# Changes to a nanobody against a tautomerase-like protein

The target was a 4-oxalocrotonate tautomerase-like domain-containing protein from Actinomycetes: MPHLTVHVLEDDLVGREAELIEALTDAVVAVYGDWARDIVDVRLIGLPPGRWGIGGKPAQAPSPSVLFGIKEAAFGRPDAEDIVARLVSGVTDAIVAVFGEPVRSGVSVELVGSPAGRSGIGGVVITS

The starting binder was a 123-residue nanobody (VHH): EVQLLESGGGEVQPGGSLRLSCAASGFTFSRYYMSWYRQAPGKQREWVSTINKKGNTYYAESVKGRFTISRDNAKNTLYLQMSSLRAEDTAVYYCATALSIDFIDLEAFYDYWGQGTLVTVKP

The predicted pose of the binder on its target:
């Protein structure tokens, strides 16, 4: 199941939570299909001042970052390169739509694949 | 041990109907996505339909309006009601299950598969 963990400064996030969740959900659905709308999992983690370090110092204006969890087998699809490009672009565009164009160059999106046998739901290991 | 056992296949005339069943055991049926796939001779296996844990249904374009997927969680049974059958529907039909999926139409995401039941639609 597609699951997104978003790190963003709390001061940038406040008041934009619902808009961001909707924009990210729409971006994922555009690639996965409408069936996915009910299951896209978006978690927002707002960091308070001083809790985001870059280069050994508290960052002044870091762009949001996204860890995108997906099943590893997705990378074996014949169209996997297109899917990855569309996910990276769409998620980046969703973040930019909420926070503005200046954040674009710093937005990171990392796709993390879970292999068969290395994840579980409700105490049951996922074998695919 | 997880088992999926399809039944209800057979020979029909064009325009006819069949109802396939898939009896499931060895897992908590209500927590799983259930899907039908089919494989015609000499072709790759293709997705037919999915029903999610809440009972929402999804169909391949080629079967939309003709096939109906359903589930009975009390009986641990998945169904496929097929109507207006055509020669191109001739295939072995498989049920498959997944606890979690990223794409409903990619067979690599399904944890367990049945042995299949043959449906033949005469030309």
């Amino acid at each position: 199941m597609p699951h997104l963990t978003v790190h963003v400064l709390e001061d940038d996030l406040v008041g934009r939570e619902a808009e961001l969740i909707e924009a990210l959900t729409d971006a994922v659905v555009a690639v996965y299909g409408d069936w996915a709308r009910d299951i896209v999992d978006v978690r927002l983690i707002g960091l308070p001042p001083g809790r985001w370090g870059i280069g050994g110092k508290p960052a002044q204006a870091p762009s949001p970052s996204v860890l995108f969890g997906i099943k590893e087998a997705a990378f074996g699809r014949p169209d996997a390169e297109d899917i990855v490009a569309r996910l990276v672009s769409g998620v980046t565009d969703a973040i930019v739509a909420v926070f503005g164009e200046p954040v674009r160059s710093g937005v990171s999106v990392e796709l993390v694949g879970s292999p068969a046998g290395r994840s579980g739901i409700g105490g049951v290991v996922i074998t695919s | 041990e997880v088992q999926l056992l399809e039944s209800g296949g057979g020979e029909v005339q064009p325009g006819g109907s069949l109802r396939l069943s898939c009896a499931a055991s060895g897992f908590t049926f209500s927590r799983y996505y259930m899907s039908w796939y089919r494989q015609a001779p000499g072709k790759q296996r293709e997705w037919v339909s999915t029903i999610n844990k809440k009972g929402n249904t999804y169909y391949a374009e080629s079967v939309k309006g003709r096939f109906t997927i359903s589930r009975d969680n009390a009986k641990n049974t998945l169904y496929l009601q097929m109507s207006s059958l055509r020669a191109e529907d001739t295939a072995v039909y498989y049920c498959a299950t997944a606890l979690s999926i990223d794409f409903i139409d990619l067979e690599a995401f399904y944890d367990y598969w049945g042995q299949g039941t043959l449906v033949t639609v005469k030309p």

The site comprised the target's N-terminal Met1, helical Tyr32 and Trp35, a stretch from Ile70 to Ile83, and the tail ending at Ser128. The binder reached it mainly through CDR3, its third binding loop. Numbering is sequential along each chain and follows no antibody scheme. All structures and effects here were computed, not measured, and real binding may differ.

## Mutant 1: p.Arg31Asn/p.Phe103Gln

Arg31 in CDR1 hydrogen-bonded to the backbone of target Gly122, while Phe103 in CDR3 lay against target Tyr32, Ala74, Arg77 and Ile83. With both changes, predicted affinity fell sharply from that of the starting design. No reliable pose emerged. A polar amide may have replaced the ring poorly, but neither change was tested alone.

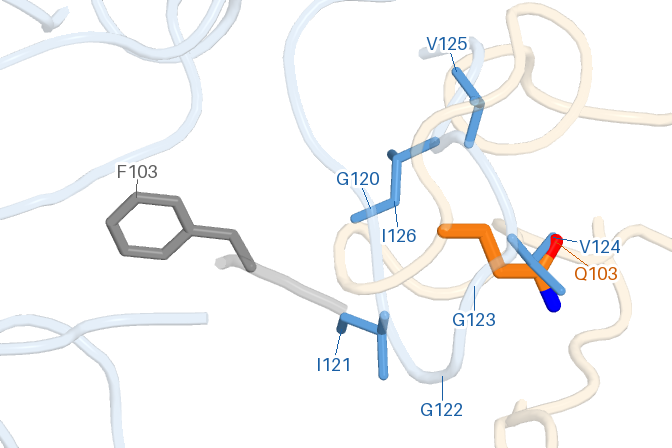
The p.Phe103Gln change, old side chain gray and new one orange, with target Gly120 through Ile126 in blue. Only one of the repeated predictions is pictured each time, with dashes for its possible hydrogen bonds; the description keeps to bonds found in a majority of the models.

## Mutant 2: p.Tyr110Asn

Tyr110 in CDR3 only grazed target Ser128. In terms of predicted binding, asparagine was a large step backward from the running best, still the starting design. The binder could not be placed with confidence. So faint a contact did not explain this; the ring perhaps supported the loop's own shape.

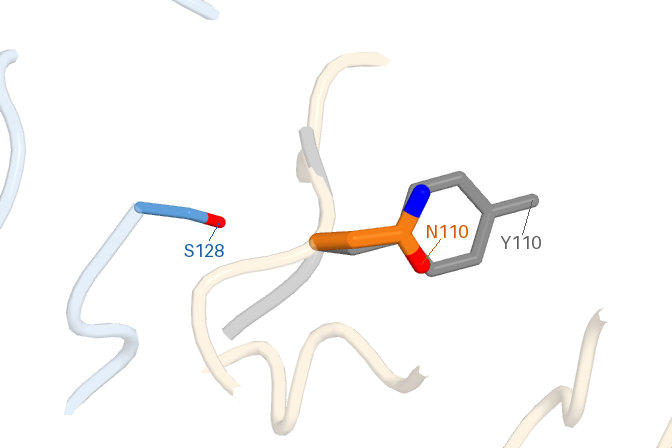
The p.Tyr110Asn change with target Ser128.

## Mutant 3: p.Lys54Arg/p.Leu106Phe

Lys54 in CDR2 had no lasting partner on the target, and Leu106 in CDR3 rested on target Arg77. When both were changed, modelled binding improved, and this mutant became the running best. Arg54 formed a salt bridge with target Asp38, and Phe106 covered target Ala73 as well as Arg77. Arginine's longer reach and the ring's broader face could each have helped.

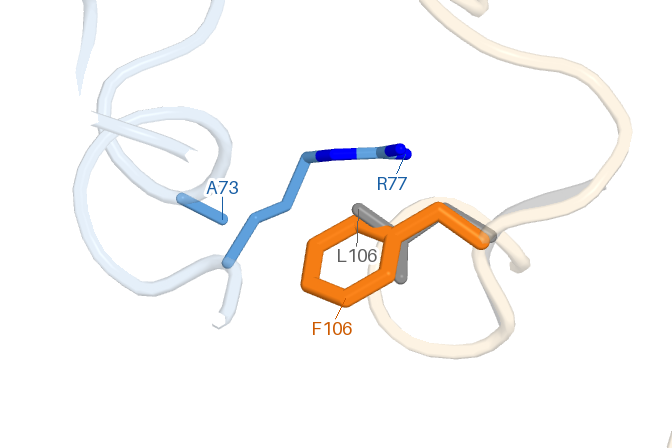
The p.Leu106Phe change with target Ala73 and Arg77.

## Mutant 4: p.Ser100Tyr

Ser100 in CDR3 hydrogen-bonded to the backbone of target Met1, bonded through its own backbone to target Lys71, and touched target Ile126. Once tyrosine was introduced, computed binding went down steeply. No dependable pose remained, possibly because the bulky ring could not fit where a small hydroxyl had met the target's N-terminus.

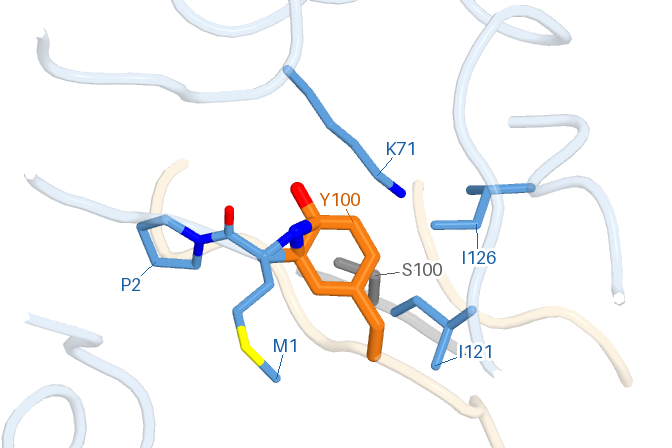
The p.Ser100Tyr change with target Met1, Pro2, Lys71, Ile121 and Ile126.

## Mutant 5: p.Asp111Thr

Asp111 in CDR3 hydrogen-bonded to target Thr127 and Ser128, including the latter's backbone. The threonine mutant was predicted to bind far worse than the running best. Its placement was uncertain. Neutral, branched threonine probably could not reproduce the carboxylate's hold on the target's tail.

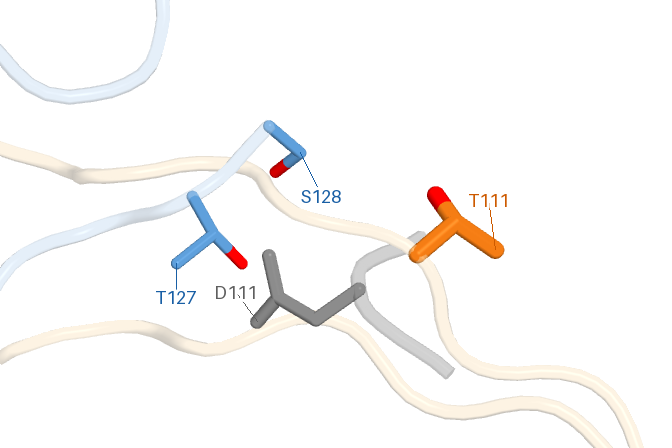
The p.Asp111Thr change with target Thr127 and Ser128.

## Mutant 6: p.Asn56Asp/p.Phe106Leu

Asn56 in CDR2 brushed target Asp38, and Phe106 in CDR3 lay on target Ala73 and Arg77. With this pair, the binder's expected affinity fell far below the running best. No trustworthy contacts could be read. The new carboxylate may have repelled target Asp38, while leucine offered less packing surface.

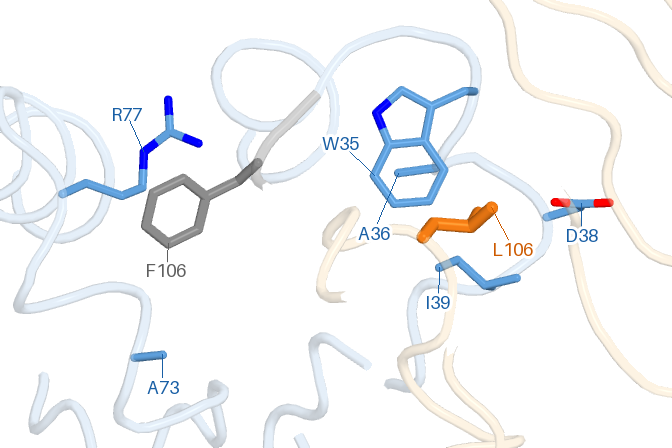
The p.Phe106Leu change with target Trp35, Asp38, Ala73 and Arg77.

## Mutant 7: p.Ser100Asp/p.Ile101Arg

In CDR3, Ser100 contacted target Met1, Lys71 and Ile126, while Ile101 shared a backbone hydrogen bond with target Met1 and leaned on target Trp35. For modelled binding, the pair was a major setback against the running best. The pose was unresolved. Burying charge at either position could have been costly.

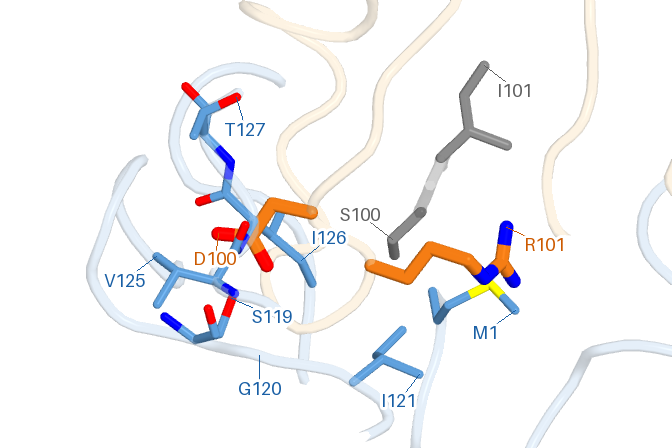
The p.Ser100Asp/p.Ile101Arg changes with target Met1, Ile121, Ile126 and nearby residues.

## Mutant 8: p.Phe106Leu

Binder Phe106, which covered target Ala73 and Arg77, was returned to leucine on its own. Predicted binding was compromised relative to the running best. Leu106 kept only target Arg77; elsewhere, binder Phe103 gained target Ala74 and binder Ser100 lost target Ile126. The broader ring thus seemed useful. The loss was smaller than in mutant 6, implying that p.Asn56Asp had done additional harm there.

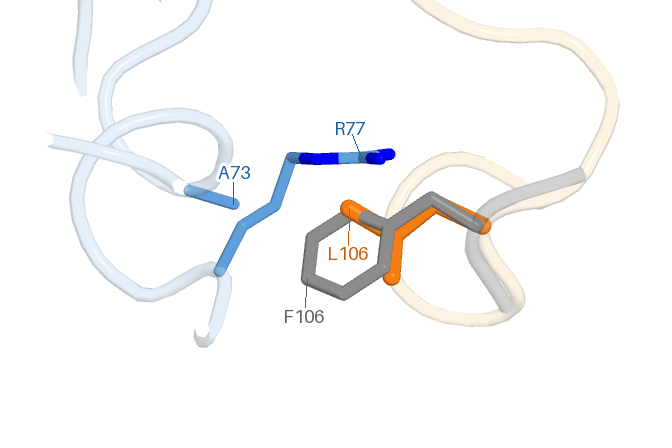
The p.Phe106Leu change with target Ala73 and Arg77.

## Mutant 9: p.Arg31Phe/p.Ser100Glu

In the running best, binder Arg31 hydrogen-bonded to the backbone of target Ile121, and binder Ser100 to that of target Met1. When the binder carried both changes, computed affinity dropped greatly. No convincing pose was found. Glutamate may have been too long or too charged for the serine's place, though the CDR1 change could also have contributed.

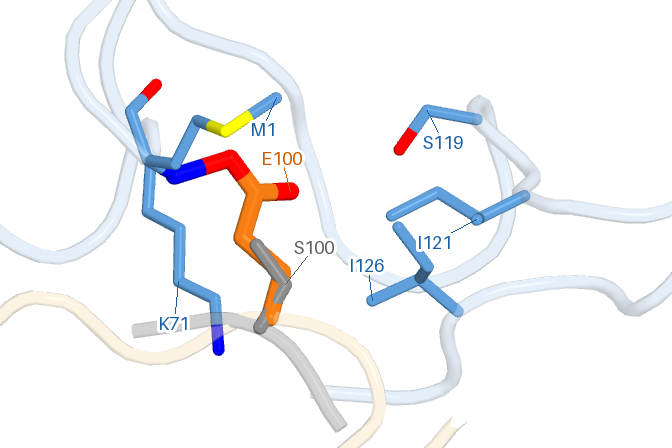
The p.Ser100Glu change with target Met1, Lys71, Ser119, Ile121 and Ile126.

## Mutant 10: p.Ser100Asp/p.Asp105Asn/p.Tyr110Phe

Within CDR3, Ser100 bonded to target Met1 and Lys71, Asp105 formed a salt bridge with target Arg77, and Tyr110 skimmed target Ser128. In predicted binding, the trio was a long step back from the running best. It gave no reliable interface. Losing the serine or neutralizing the salt bridge could have explained this, but the effects were inseparable.

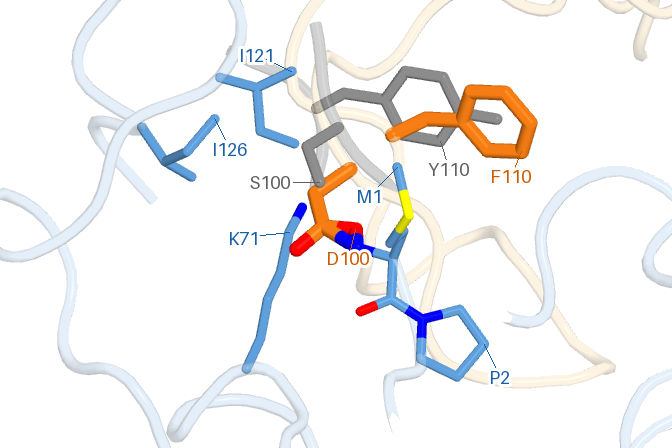
The p.Ser100Asp/p.Tyr110Phe changes with target Met1, Pro2, Lys71, Ile121 and Ile126.

## Mutant 11: p.Arg31Val/p.Phe109Met/p.Asp111Leu

Binder Arg31 bonded to target Ile121, and binder Asp111 to target Thr127 and Ser128. Phe109 in CDR3 sat against target Lys71, Ala73 and Ala74, its backbone bonding to target Ser128. With all three replaced, modelled binding was severely compromised. The pose was uncertain. Leucine's side chain cannot hydrogen-bond, so the result fitted mutant 5 without singling out position 111.

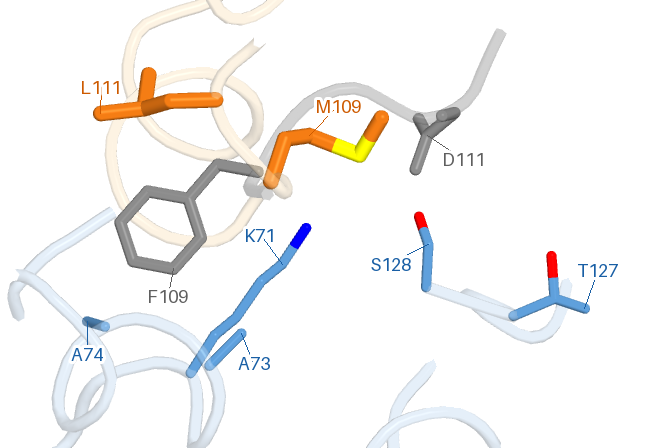
The p.Phe109Met/p.Asp111Leu changes with target Lys71, Ala73, Ala74, Thr127 and Ser128.

## Mutant 12: p.Ile104Phe

Ile104 in CDR3 rested against target Trp35. When phenylalanine took its place, expected binding stayed about flat, and the change was not carried forward. Phe104 met the same tryptophan, suggesting that either hydrophobic side chain sufficed.

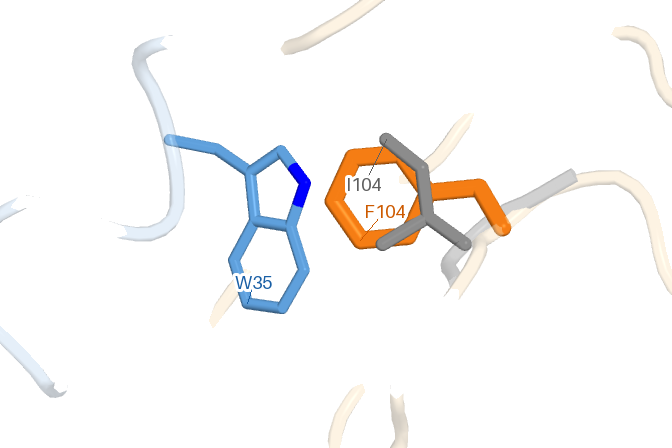
The p.Ile104Phe change with target Trp35.

## Mutant 13: p.Asp102Glu/p.Phe109Val/p.Tyr112Phe

Asp102 in CDR3 nestled among target Met1, Tyr32, Ile70 and Lys71, hydrogen-bonding to Tyr32 and the backbones of Met1 and Lys71. Binder Phe109 covered target Lys71, Ala73 and Ala74, and binder Tyr112 scarcely reached target Thr127. This mutant was predicted to bind much worse than the running best. It could not be positioned reliably. Glutamate's extra carbon may have displaced a closely fitted carboxylate, although the other changes clouded that reading.

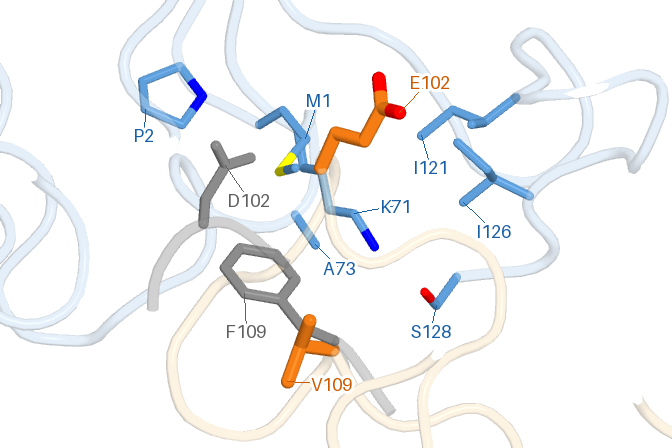
The p.Asp102Glu/p.Phe109Val changes with target residues including Met1, Lys71, Ala73 and Ser128.

## Mutant 14: p.Phe109Leu

Binder Phe109 lay against target Lys71, Ala73 and Ala74, with a backbone hydrogen bond to target Ser128. With leucine there, predicted affinity rose, giving a new running best. Leu109 kept those contacts and added a backbone bond to target Lys71. Binder Phe103 gained target Ala74 and binder Phe106 gained target Gly76, while binder Asp111 lost its bond to target Thr127. The smaller side chain perhaps let the loop settle closer.

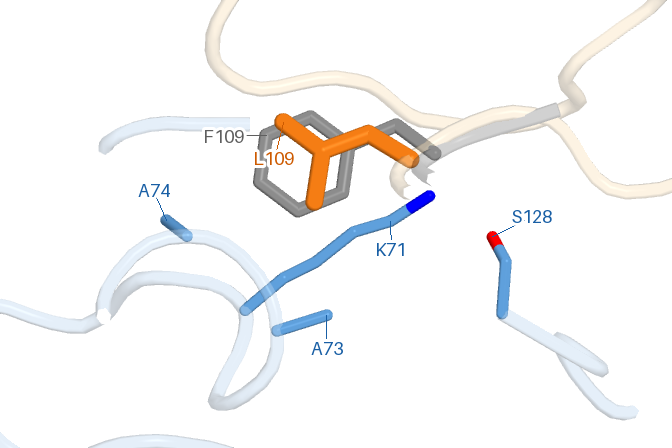
The p.Phe109Leu change with target Lys71, Ala73, Ala74 and Ser128.

## Mutant 15: p.Arg31Asn/p.Tyr33Phe/p.Ile101Leu

In CDR1, Arg31 bonded to the backbone of target Ile121, and Tyr33 lightly touched target Trp35 and Ile39. Binder Ile101 contacted target Met1 and Trp35. In terms of computed binding, the combination improved on the running best and replaced it.

Phe33 and Leu101 both packed against target Trp35, and binder Ser100 gained packing on target Met1. Asn31 had no stable contact, and Leu101 lacked the backbone bond to target Met1. Better hydrophobic cover of the tryptophan may have outweighed these losses, though no change was isolated. The tolerance of Asn31 here pointed toward p.Phe103Gln as the likelier problem in mutant 1.

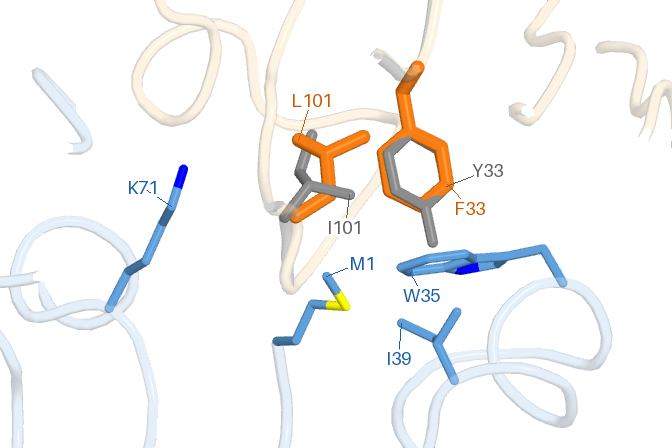
The p.Tyr33Phe/p.Ile101Leu changes with target Met1, Trp35, Ile39 and Lys71.

## Mutant 16: p.Asn52Ser/p.Asp102Ser/p.Tyr112Phe

Asn52 in CDR2 and Tyr112 in CDR3 made glancing contact with target Asp38 and Thr127, respectively. Binder Asp102 hydrogen-bonded to target Tyr32 and Lys71 and pressed against target Met1 and Ile70. Once all three were changed, expected binding fell far short of the running best. No credible pose resulted. Serine was possibly too short to keep the aspartate's bonds, but p.Tyr112Phe, shared with mutant 13, could not be excluded, nor could p.Asn52Ser.

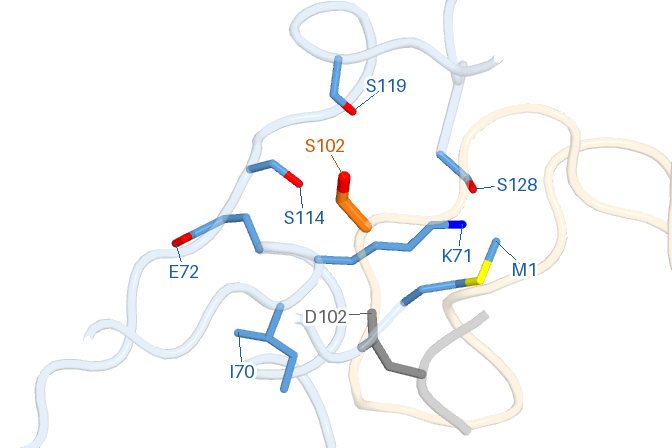
The p.Asp102Ser change with target residues including Met1, Ile70, Lys71 and Glu72.

## The best design and what the target wants

Mutant 15 was the best overall, with a confident modelled interface and far better predicted binding than the start. It carried p.Arg31Asn/p.Tyr33Phe/p.Lys54Arg/p.Ile101Leu/p.Leu106Phe/p.Phe109Leu.

Its sequence was: EVQLLESGGGEVQPGGSLRLSCAASGFTFSNYFMSWYRQAPGKQREWVSTINKRGNTYYAESVKGRFTISRDNAKNTLYLQMSSLRAEDTAVYYCATALSLDFIDFEALYDYWGQGTLVTVKP

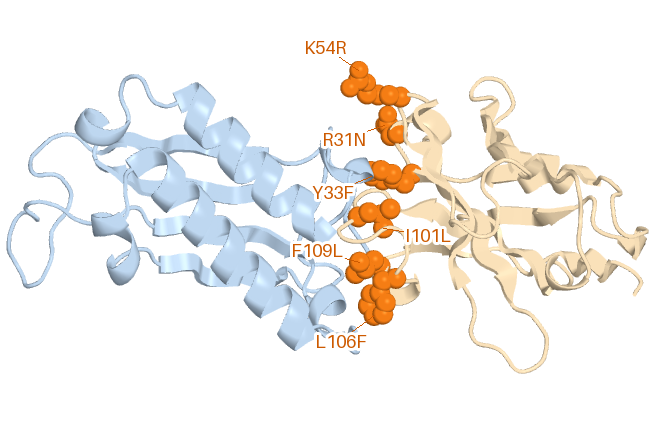
The whole final complex, target pale blue and binder pale orange, with side chains that differ from the start as orange spheres.

The predictions favored a CDR3 with closely fitted polar residues: small Ser100 at target Met1, Asp102 at target Tyr32 and Lys71, and Asp111 at target Ser128. Charges were complementary, with binder Asp105 facing target Arg77, and binder Arg54 and neutral Asn56 facing target Asp38.

Around these, they favored hydrophobic packing. Binder Phe33, Tyr58, Leu101 and either isoleucine or phenylalanine at 104 gathered on target Trp35, while binder Leu99 met target Ile121 and Val124. Aromatic rings suited binder positions 103 and 106 near target Arg77, whereas leucine was preferred to phenylalanine at 109.

Single changes argued against tyrosine at binder position 100, leucine at 106, asparagine at 110 and threonine at 111. Less certainly, combined changes argued against charge at 100 or 101, an acid at 56, a polar residue at 103, and replacing Asp102 or Asp105.